# A minibinder against a MarR family protein from Amnibacterium

Target sequence: MSGESLARGVASELANEGFPRVPAQILLRLMVEPSGAMTSGELSRALELSPAAVSGGVRYLGVLGFVRTDVVPGTRRHVYSLPALPWYASTLSQDRYSPLLAVLEAGLGEVEAGPARDRLAEMAAFFRFLRTEMPRLWEAWQRSRG

Starting binder, 68 residues: MKFSYKFKDGKYASRGYQKQIVYFFQERGIDFSDYTEEEKEEFLDEFLLNGSEEEIREFARYNLSFFL

Computed backbone of the complex, before any changes:
């Protein structure tokens, strides 16, 4: 089985789970490119996608932080590659909880003591736990890789 | 062949993809009642190409909460 065939299968499964199809195709094609980098034209030809579809797809991946964009030296062409932080690990490595916790912690003392405040406090405790543990899971994974 | 549900009967693949993307845009006033699957894909491609960066970030944030 070729790397490209496997990449198509994984991209299809990501799409089945709700990941937008064209971005998934681009992401997995980059995963199997030996150099780890491709231009828009190379992606368009390899995936048989229009330049417009590729442009929208890399734009989406860029917003997510799943691709790096560099300029090909001596040209105005962009080259796309995968960042050092793997796209599939973003949930564990990014602090998603601090904005929510800031709101909760700023306002919780103004809520009248009682069941409502207790429920909000429990919610804050849960997200504080996640903020602490998710980076630790990421670190544990990295250590398991040797 | 367990790594692809879409070939069982198609419903699993369509359900997951349609649910997240369709719901996001329907909450924002887009009516997909008459769209084929191809037309929904074309709509998404156009949105990713031409949508504002703020709209793209909002869409990505929505999908992350359900997928990643």
């Amino acid at each position: 089985m070729s790397g490209e065939s496997l990449a198509r299968g994984v991209a299809s499964e990501l799409a089945n789970e709700g990941f937008p199809r064209v971005p998934a195709q681009i992401l997995l094609r980059l995963m199997v490119e030996p150099s780890g980098a491709m231009t828009s034209g190379e992606l368009s030809r390899a995936l048989e996608l229009s330049p417009a579809a590729v442009s929208g797809g890399v734009r989406y991946l860029g917003v997510l932080g799943f691709v790096r964009t560099d300029v090909v030296p001596g040209t105005r062409r962009h080259v796309y590659s995968l960042p050092a932080l793997p796209w599939y690990a973003s949930t564990l490595s990014q602090d998603r909880y601090s904005p929510l916790l800031a709101v909760l912690e700023a306002g919780l003392g103004e809520v009248e003591a009682g069941p409502a405040r207790d429920r909000l406090a429990e919610m804050a405790a849960f997200f504080r736990f996640l903020r602490t543990e998710m980076p630790r899971l990421w670190e544990a994974w990295q250590r398991s890789r040797g | 062949m367990k790594f692809s549900y879409k070939f069982k009967d198609g419903k699993y693949a369509s359900r997951g993809y349609q649910k997240q993307i369709v719901y996001f845009f329907q909450e924002r006033g887009i009516d997909f009642s008459d769209y084929t699957e191809e037309e929904k894909e074309e709509f998404l491609d156009e949105f990713l190409l031409n949508g504002s960066e703020e709209e793209i970030r909002e869409f990505a944030r929505y999908n992350l909460s359900f997928f990643l």

The site on this MarR family protein included Phe19, Pro20 and Pro23, along with a helix running through Gly56, Arg59, Tyr60, Val63 and Leu64. The binder covered these largely nonpolar surfaces with its second and third helices and its C-terminal tail. Its backbone hydrogen-bonded to target Arg59, and its Glu41 formed a salt bridge with target Arg21.

All structures and binding outcomes described here were computed, and none was measured. Each variant was made from the working design, the best binder up to that point, and compared with it.

## The second and third helices

The Leu48Glu variant was impaired in predicted binding. Binder Leu48 had packed on target Pro23, Gly56 and Tyr60, with its backbone hydrogen-bonded to Arg59, whereas the variant had no reliable pose. A carboxylate is costly to strip of water, and this nonpolar patch probably offered little in return.

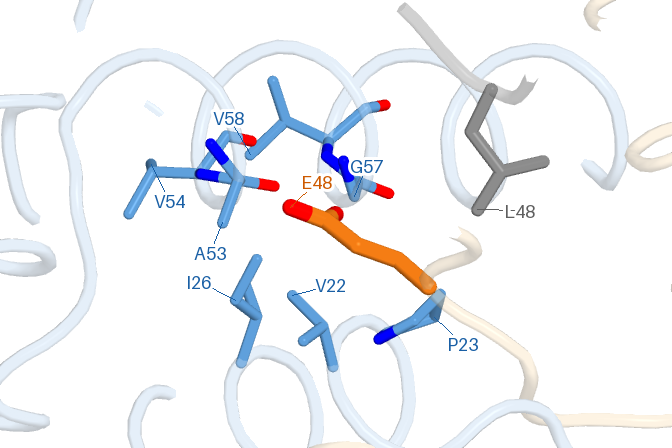
Leu48Glu laid onto the earlier pose near target Val22, Pro23 and Ala53, with the old side chain gray, the new one orange and target residues blue. Throughout, dashed lines are the polar contacts of just the one model drawn; the text goes by what most predictions agree on, which may be fewer bonds.

Relative to the working design, Tyr5Asn/Leu44Ile/Ala60Ile made a poorer predicted binder, and its placement was uncertain. Binder Tyr5 had only grazed target Asn16, but Leu44 had rested on target Pro20, and Ala60 on target Tyr60 and Leu64. Isoleucine branches close to the backbone and may have fitted either helical position badly, although no single replacement could be blamed.

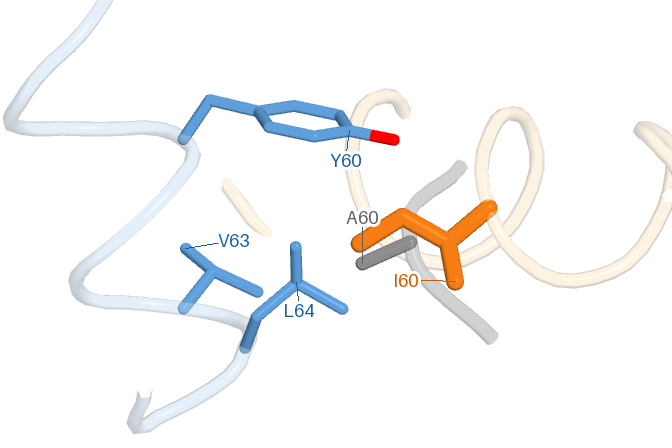
Ala60Ile beside target Tyr60, Val63 and Leu64.

With Ala60Phe, the binder was expected to track the working design closely. The ring kept the contact with target Leu64 and exchanged target Tyr60 for target Phe66. The pose shifted, and the binder's own Phe66 reached target Glu17. The extra bulk was apparently accommodated without net gain, and alanine was retained.

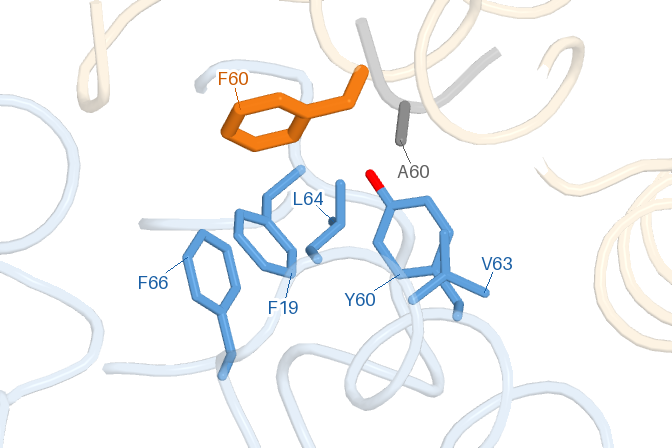
Ala60Phe among target Phe19, Tyr60, Val63, Leu64 and Phe66.

Lys6Asp/Leu48Lys seemed to diminish predicted affinity, leaving no dependable pose. Binder Lys6 had merely brushed target Asn16, so the loss of Leu48 was the likelier cause. Like glutamate, lysine brought a charge to a nonpolar patch, and this time the charge also matched that of nearby target Arg59.

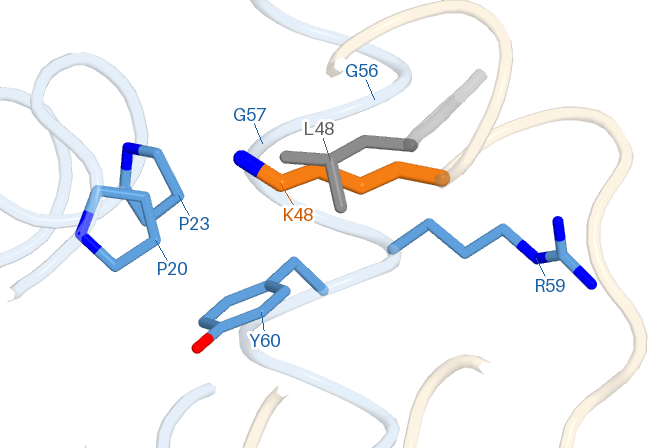
Leu48Lys near target Pro20, Pro23, Gly56, Arg59 and Tyr60.

Modelled binding was impaired in the Asp45Leu/Arg57Pro variant, which could not be placed with confidence. Binder Asp45 had lain at the edge of target Val22 and Ala53, while Arg57 had packed on target Val63. Proline lacks the amide hydrogen that a helix needs and may have distorted the third helix, masking any effect of the leucine.

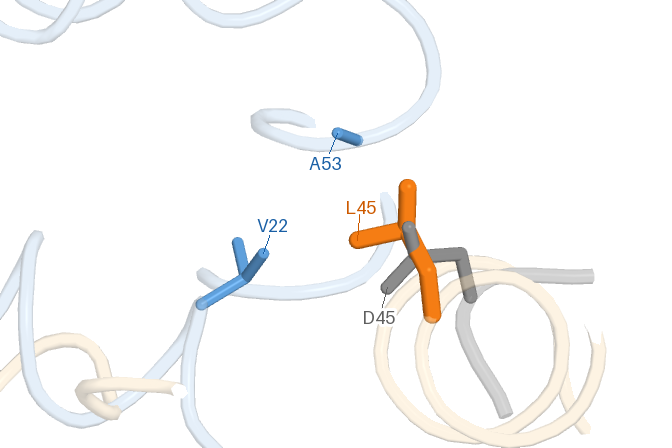
Asp45Leu laid onto the earlier pose beside target Val22 and Ala53.

## The C-terminal tail and the Pro20 patch

Arg57Met/Leu64Glu made a poorer predicted binder than the working design, still the starting sequence. Binder Arg57 had lain against target Val63, and binder Leu64 against the target's own Leu64. No trustworthy pose remained. Methionine could plausibly mimic the aliphatic stem of arginine, so suspicion fell more on the charge introduced into a leucine pairing.

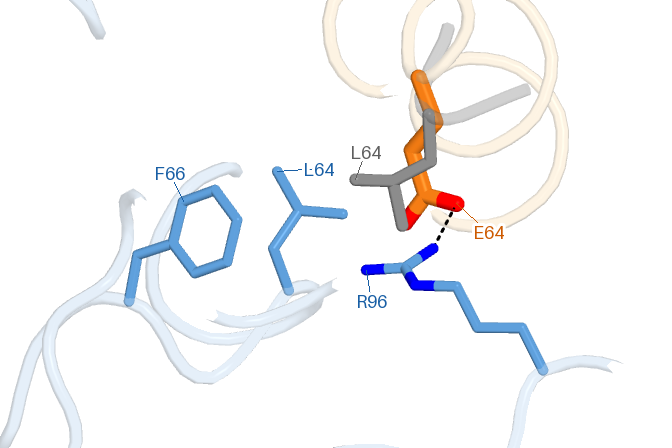
Leu64Glu near target Leu64, Phe66 and Arg96.

With Leu64Phe/Leu68Val, the binder was expected to outbind the working design. The pose shifted, and binder Phe64 packed on target Phe19 in place of target Leu64. Binder Val68 only skimmed target Arg96, where Leu68 had made a backbone hydrogen bond to target Thr91. Binder Asp45 settled on target Ala53, and the Glu41 salt bridge to target Arg21 was lost. The pairing of aromatic rings was a plausible source of the gain, and both replacements were carried forward.

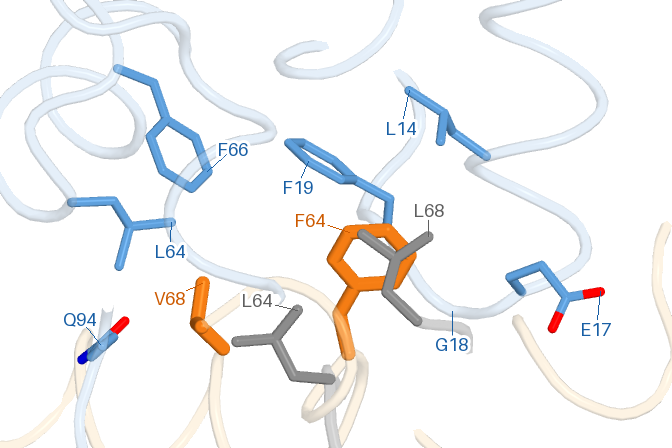
Leu64Phe/Leu68Val with the old binder laid onto the new pose, near target Glu17, Phe19, Leu64 and Phe66.

Leu44Val appeared to lower predicted affinity. Binder Leu44 by now made only slight contact with target Pro20, and valine made no steady contact at all. The binder moved, losing the packing of its Asp45, Ala60 and Phe67 on target Ala53, Tyr60 and Thr91, respectively. Leucine may have helped seat the helix, a job for which the β-branched valine, like isoleucine earlier, was perhaps less suited.

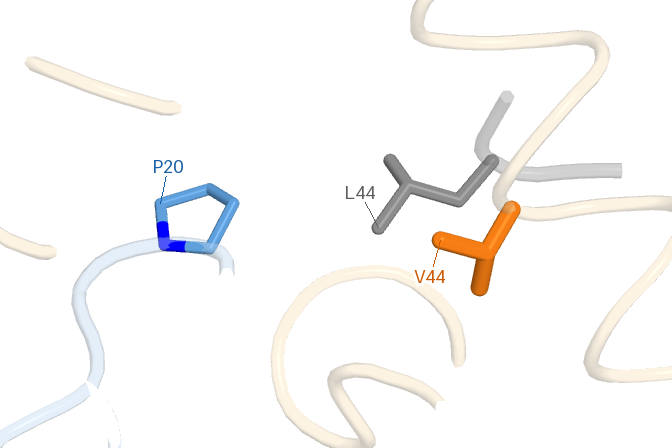
Leu44Val beside target Pro20.

The Leu48Phe variant was improved in predicted binding and became the working design. Phenylalanine kept the packing on target Pro23, Gly56 and Tyr60 and the backbone bond to Arg59, and it also reached Pro20. Binder Glu41 regained its salt bridge with target Arg21. A flat ring sits well against prolines and over a glycine, and it probably filled this patch more completely than leucine while remaining uncharged.

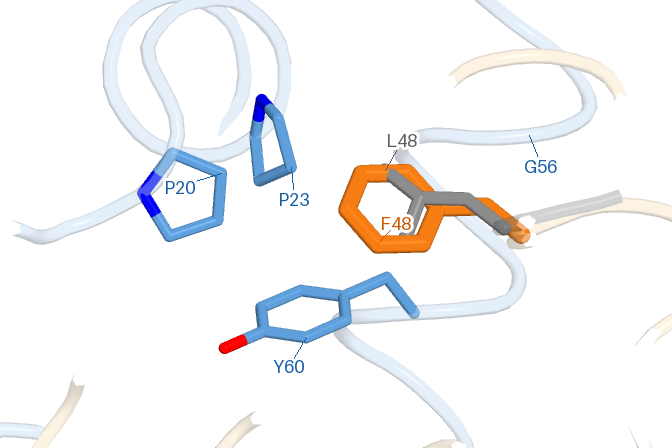
Leu48Phe against target Pro20, Pro23, Gly56 and Tyr60.

## The N-terminal loop and the helical face

Relative to the working design, Lys8Glu made an equivalent predicted binder and was not kept. Binder Lys8 had hardly touched target Arg8 and Ser12, and glutamate found no lasting partner, though binder Phe64 gained packing on target Glu17. Charge probably mattered little so far out on the rim.

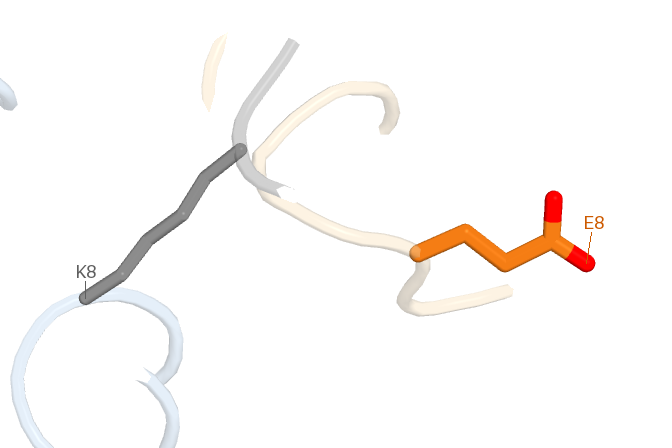
Lys8Glu with the old binder laid onto the new pose and no target residue close enough to draw.

With Lys6Gly/Glu53Asp/Phe59Met, the binder was expected to underperform the working design. Binder position 6 stayed clear of the target. Binder Asp53 kept the contact with target Val63 and added a salt bridge to target Arg59, on which binder Ile56 now also packed. Binder Met59, however, held only target Tyr60, where phenylalanine had also covered Pro20. That loss, or a loop loosened by glycine, may have outweighed the new ion pair.

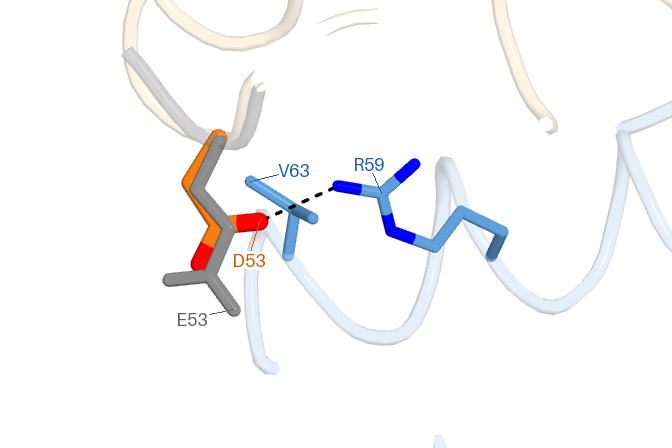
Glu53Asp beside target Arg59 and Val63.

Ser14Ala/Gln20Glu/Ile56Met seemed to diminish predicted affinity sharply, and no credible pose emerged. Binder Ser14 and Gln20 had only grazed target Arg21 and Gly18, respectively, while Ile56 had packed on target Tyr60 and Val63. Exchanging that compact side chain for a flexible one was a plausible cause, though the new charge at position 20 could have contributed.

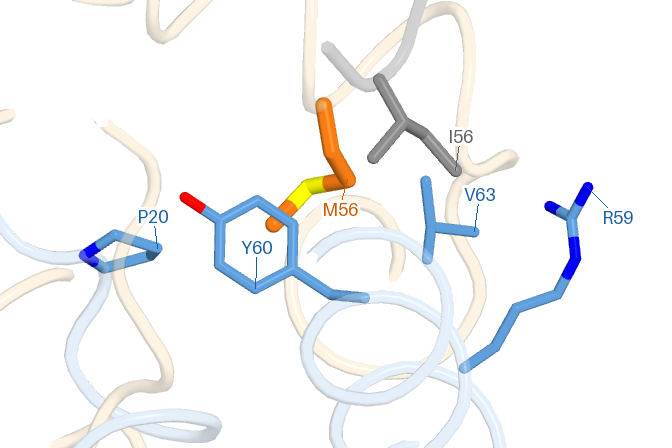
Ile56Met laid onto the earlier pose near target Pro20, Arg59, Tyr60 and Val63.

Computed binding was essentially unchanged in the Ala13Pro/Val68Leu variant, which was set aside. Binder Pro13 gave up a faint contact with target Asn16, and Leu68 brushed target Thr91 as well as Arg96. The indifference to leucine at 68 hinted that Phe64 had supplied the earlier gain in the tail.

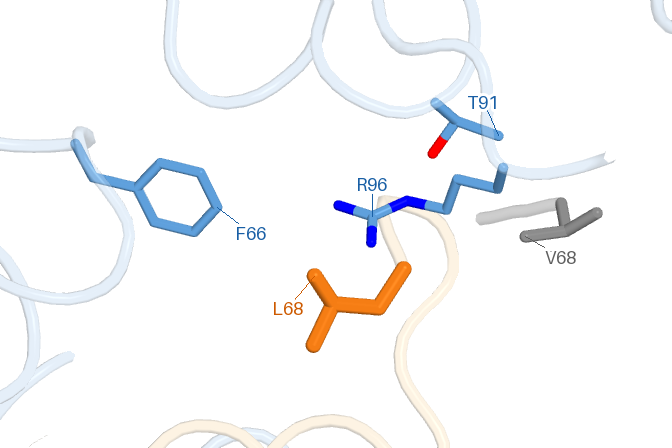
Val68Leu with the old binder laid onto the new pose, near target Phe66, Thr91 and Arg96.

Asp45Glu/Phe48Arg/Leu49His made a far poorer predicted binder than the working design, with no convincing pose. Binder Asp45 had packed on target Ala53, Phe48 on the patch between the target's prolines and Tyr60, and Leu49 on target Ser55 and Gly56. Polar groups now replaced both hydrophobic side chains, close to where the binder's backbone had held target Arg59. The result fitted the pattern of the earlier charged replacements at 48.

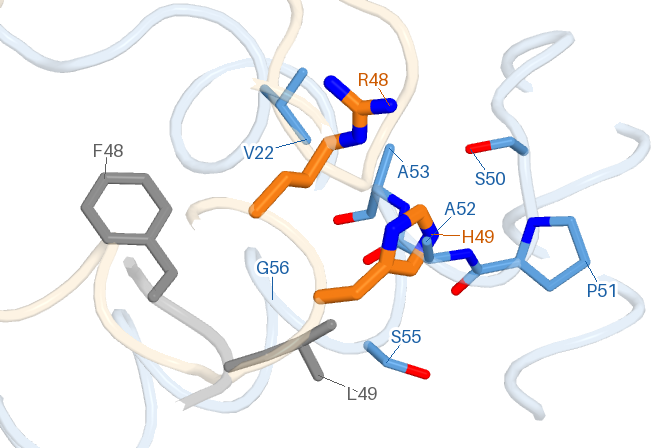
Phe48Arg/Leu49His laid onto the earlier pose near target Val22, Ala52, Ala53, Ser55 and Gly56.

With Lys6Tyr, the binder was predicted to fall short of the working design. Lysine had made no steady contact, whereas tyrosine packed on target Gly18 and Pro20 and hydrogen-bonded to the Gly18 backbone. These added contacts did not explain the decline.

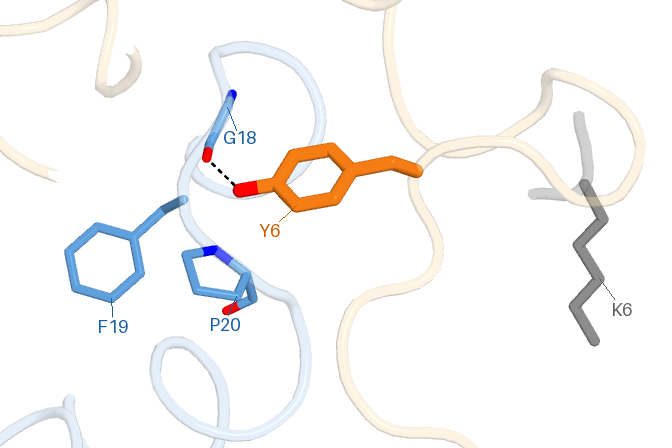
Lys6Tyr with the old binder laid onto the new pose, beside target Gly18, Phe19 and Pro20.

Lys8Arg/Phe59Trp/Phe66Met appeared to reduce modelled affinity. Binder Arg8 formed a salt bridge with target Glu13, and Trp59 preserved the packing on target Pro20 and Tyr60. Binder Met66 scarcely reached target Glu17, whereas phenylalanine had packed on both Leu14 and Glu17. Poorer coverage by the tail may have been responsible, although the bulk of tryptophan could not be excluded.

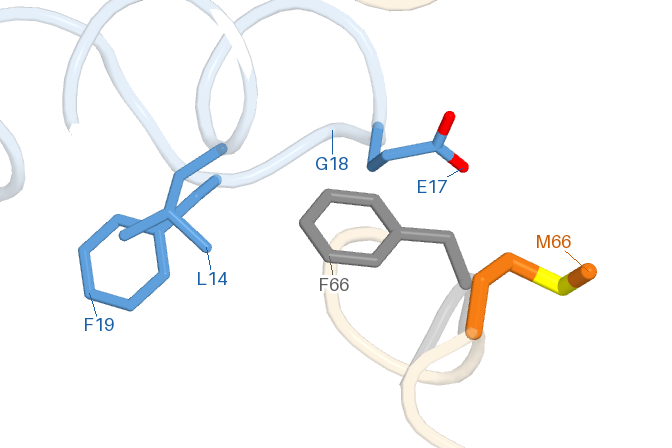
Phe66Met near target Leu14, Glu17, Gly18 and Phe19.

## The rim and the supporting scaffold

The Arg15Pro/Asp45Thr/Gly51Ala variant was improved in predicted binding, and all three replacements were kept. Binder position 15 remained out of steady contact, Thr45 packed on target Ala52 where aspartate had met Ala53, and Ala51 preserved the backbone bond to target Arg59. Binder Tyr17 gained contact with target Asn16. Neutral threonine may have suited the alanines better, and proline and alanine may have stiffened their loops, but the effects were not separated.

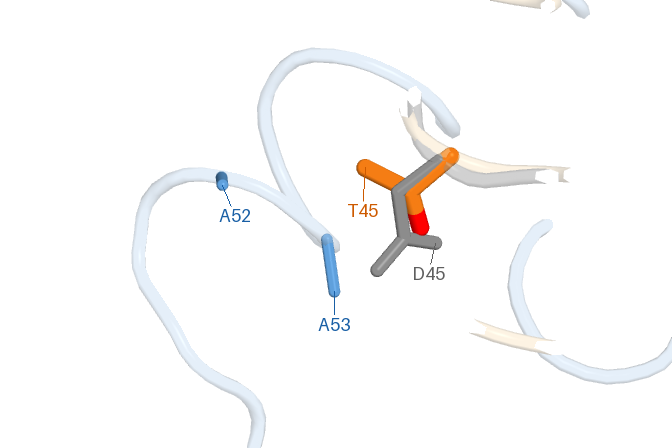
Asp45Thr beside target Ala52 and Ala53.

Arg57Lys gave a predicted binder equivalent to the working design, and arginine stayed. Lysine packed on target Val63 just as arginine had, suggesting that the aliphatic stem they share made the contact. Binder Tyr17 lost its contact with target Asn16 at no evident cost.

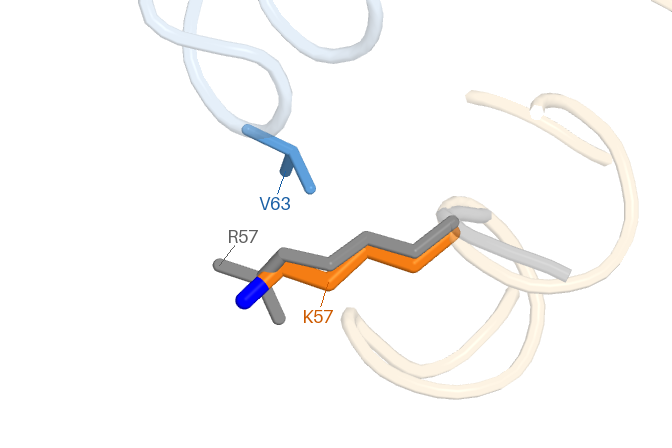
Arg57Lys against target Val63.

With Tyr23Phe/Phe32Leu, the binder was expected to outbind the working design, and the pair was adopted. Neither position touched the target steadily, before or after. Elsewhere, binder Tyr17 moved from target Asn16 onto Phe19 and Pro20, and binder Ile56 packed on target Arg59. The Glu41 salt bridge disappeared, as did the packing of binder Val68 on target Phe66. Any benefit was presumably indirect, perhaps through repacking within the binder.

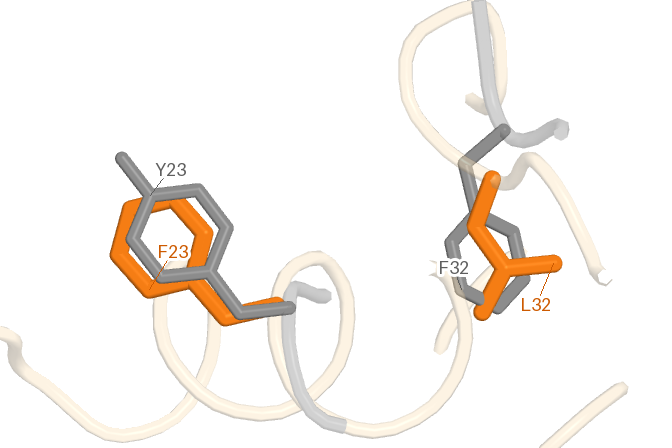
Tyr23Phe/Phe32Leu, with no target residue close enough to draw.

## The complete interface

The best design overall carried Arg15Pro/Tyr23Phe/Phe32Leu/Asp45Thr/Leu48Phe/Gly51Ala/Leu64Phe/Leu68Val. It was predicted to bind far better than the starting design, and its interface was modelled with confidence.

Final sequence: MKFSYKFKDGKYASPGYQKQIVFFFQERGIDLSDYTEEEKEEFLTEFFLNASEEEIREFARYNFSFFV

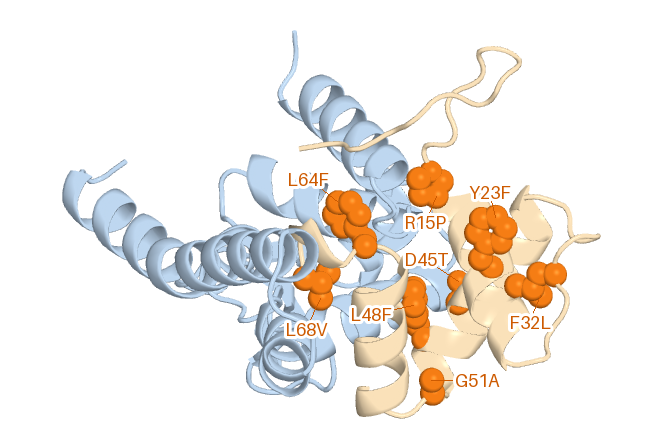
The final complex, with the target pale blue, the binder pale orange and the side chains that differ from the start shown as orange spheres.

The predictions favored broad nonpolar coverage of target Pro20, Pro23, Gly56 and Tyr60, best supplied by phenylalanine at binder position 48 and supported by Leu49 and Phe59. Binder Ile56 and Ala60 covered the target helix from Arg59 to Leu64, and either arginine or lysine at 57 served against target Val63. Target Arg59 was held by backbone hydrogen bonds from binder residues 48, 49 and 51, while small, neutral Thr45 lay on target Ala52 and Ala53.

Aromatic side chains were also favored at the other end of the site. Binder Tyr17 and Phe64 packed around target Gly18 and Phe19, and binder Phe67 lay on target Leu14, Trp87 and Thr91. The backbone of the tail hydrogen-bonded to target Ser90 and Arg96.

The clearest thing to avoid was a charge at binder position 48, followed by shortening Leu44 to valine or placing tyrosine at 6. Glutamate at 64, proline at 57 and methionine at 56, 59 or 66 were suspect, though each was tested only alongside other replacements. Salt bridges came and went without tracking predicted binding, and the modelled target favored close-fitting nonpolar side chains with backbone hydrogen bonds beside them.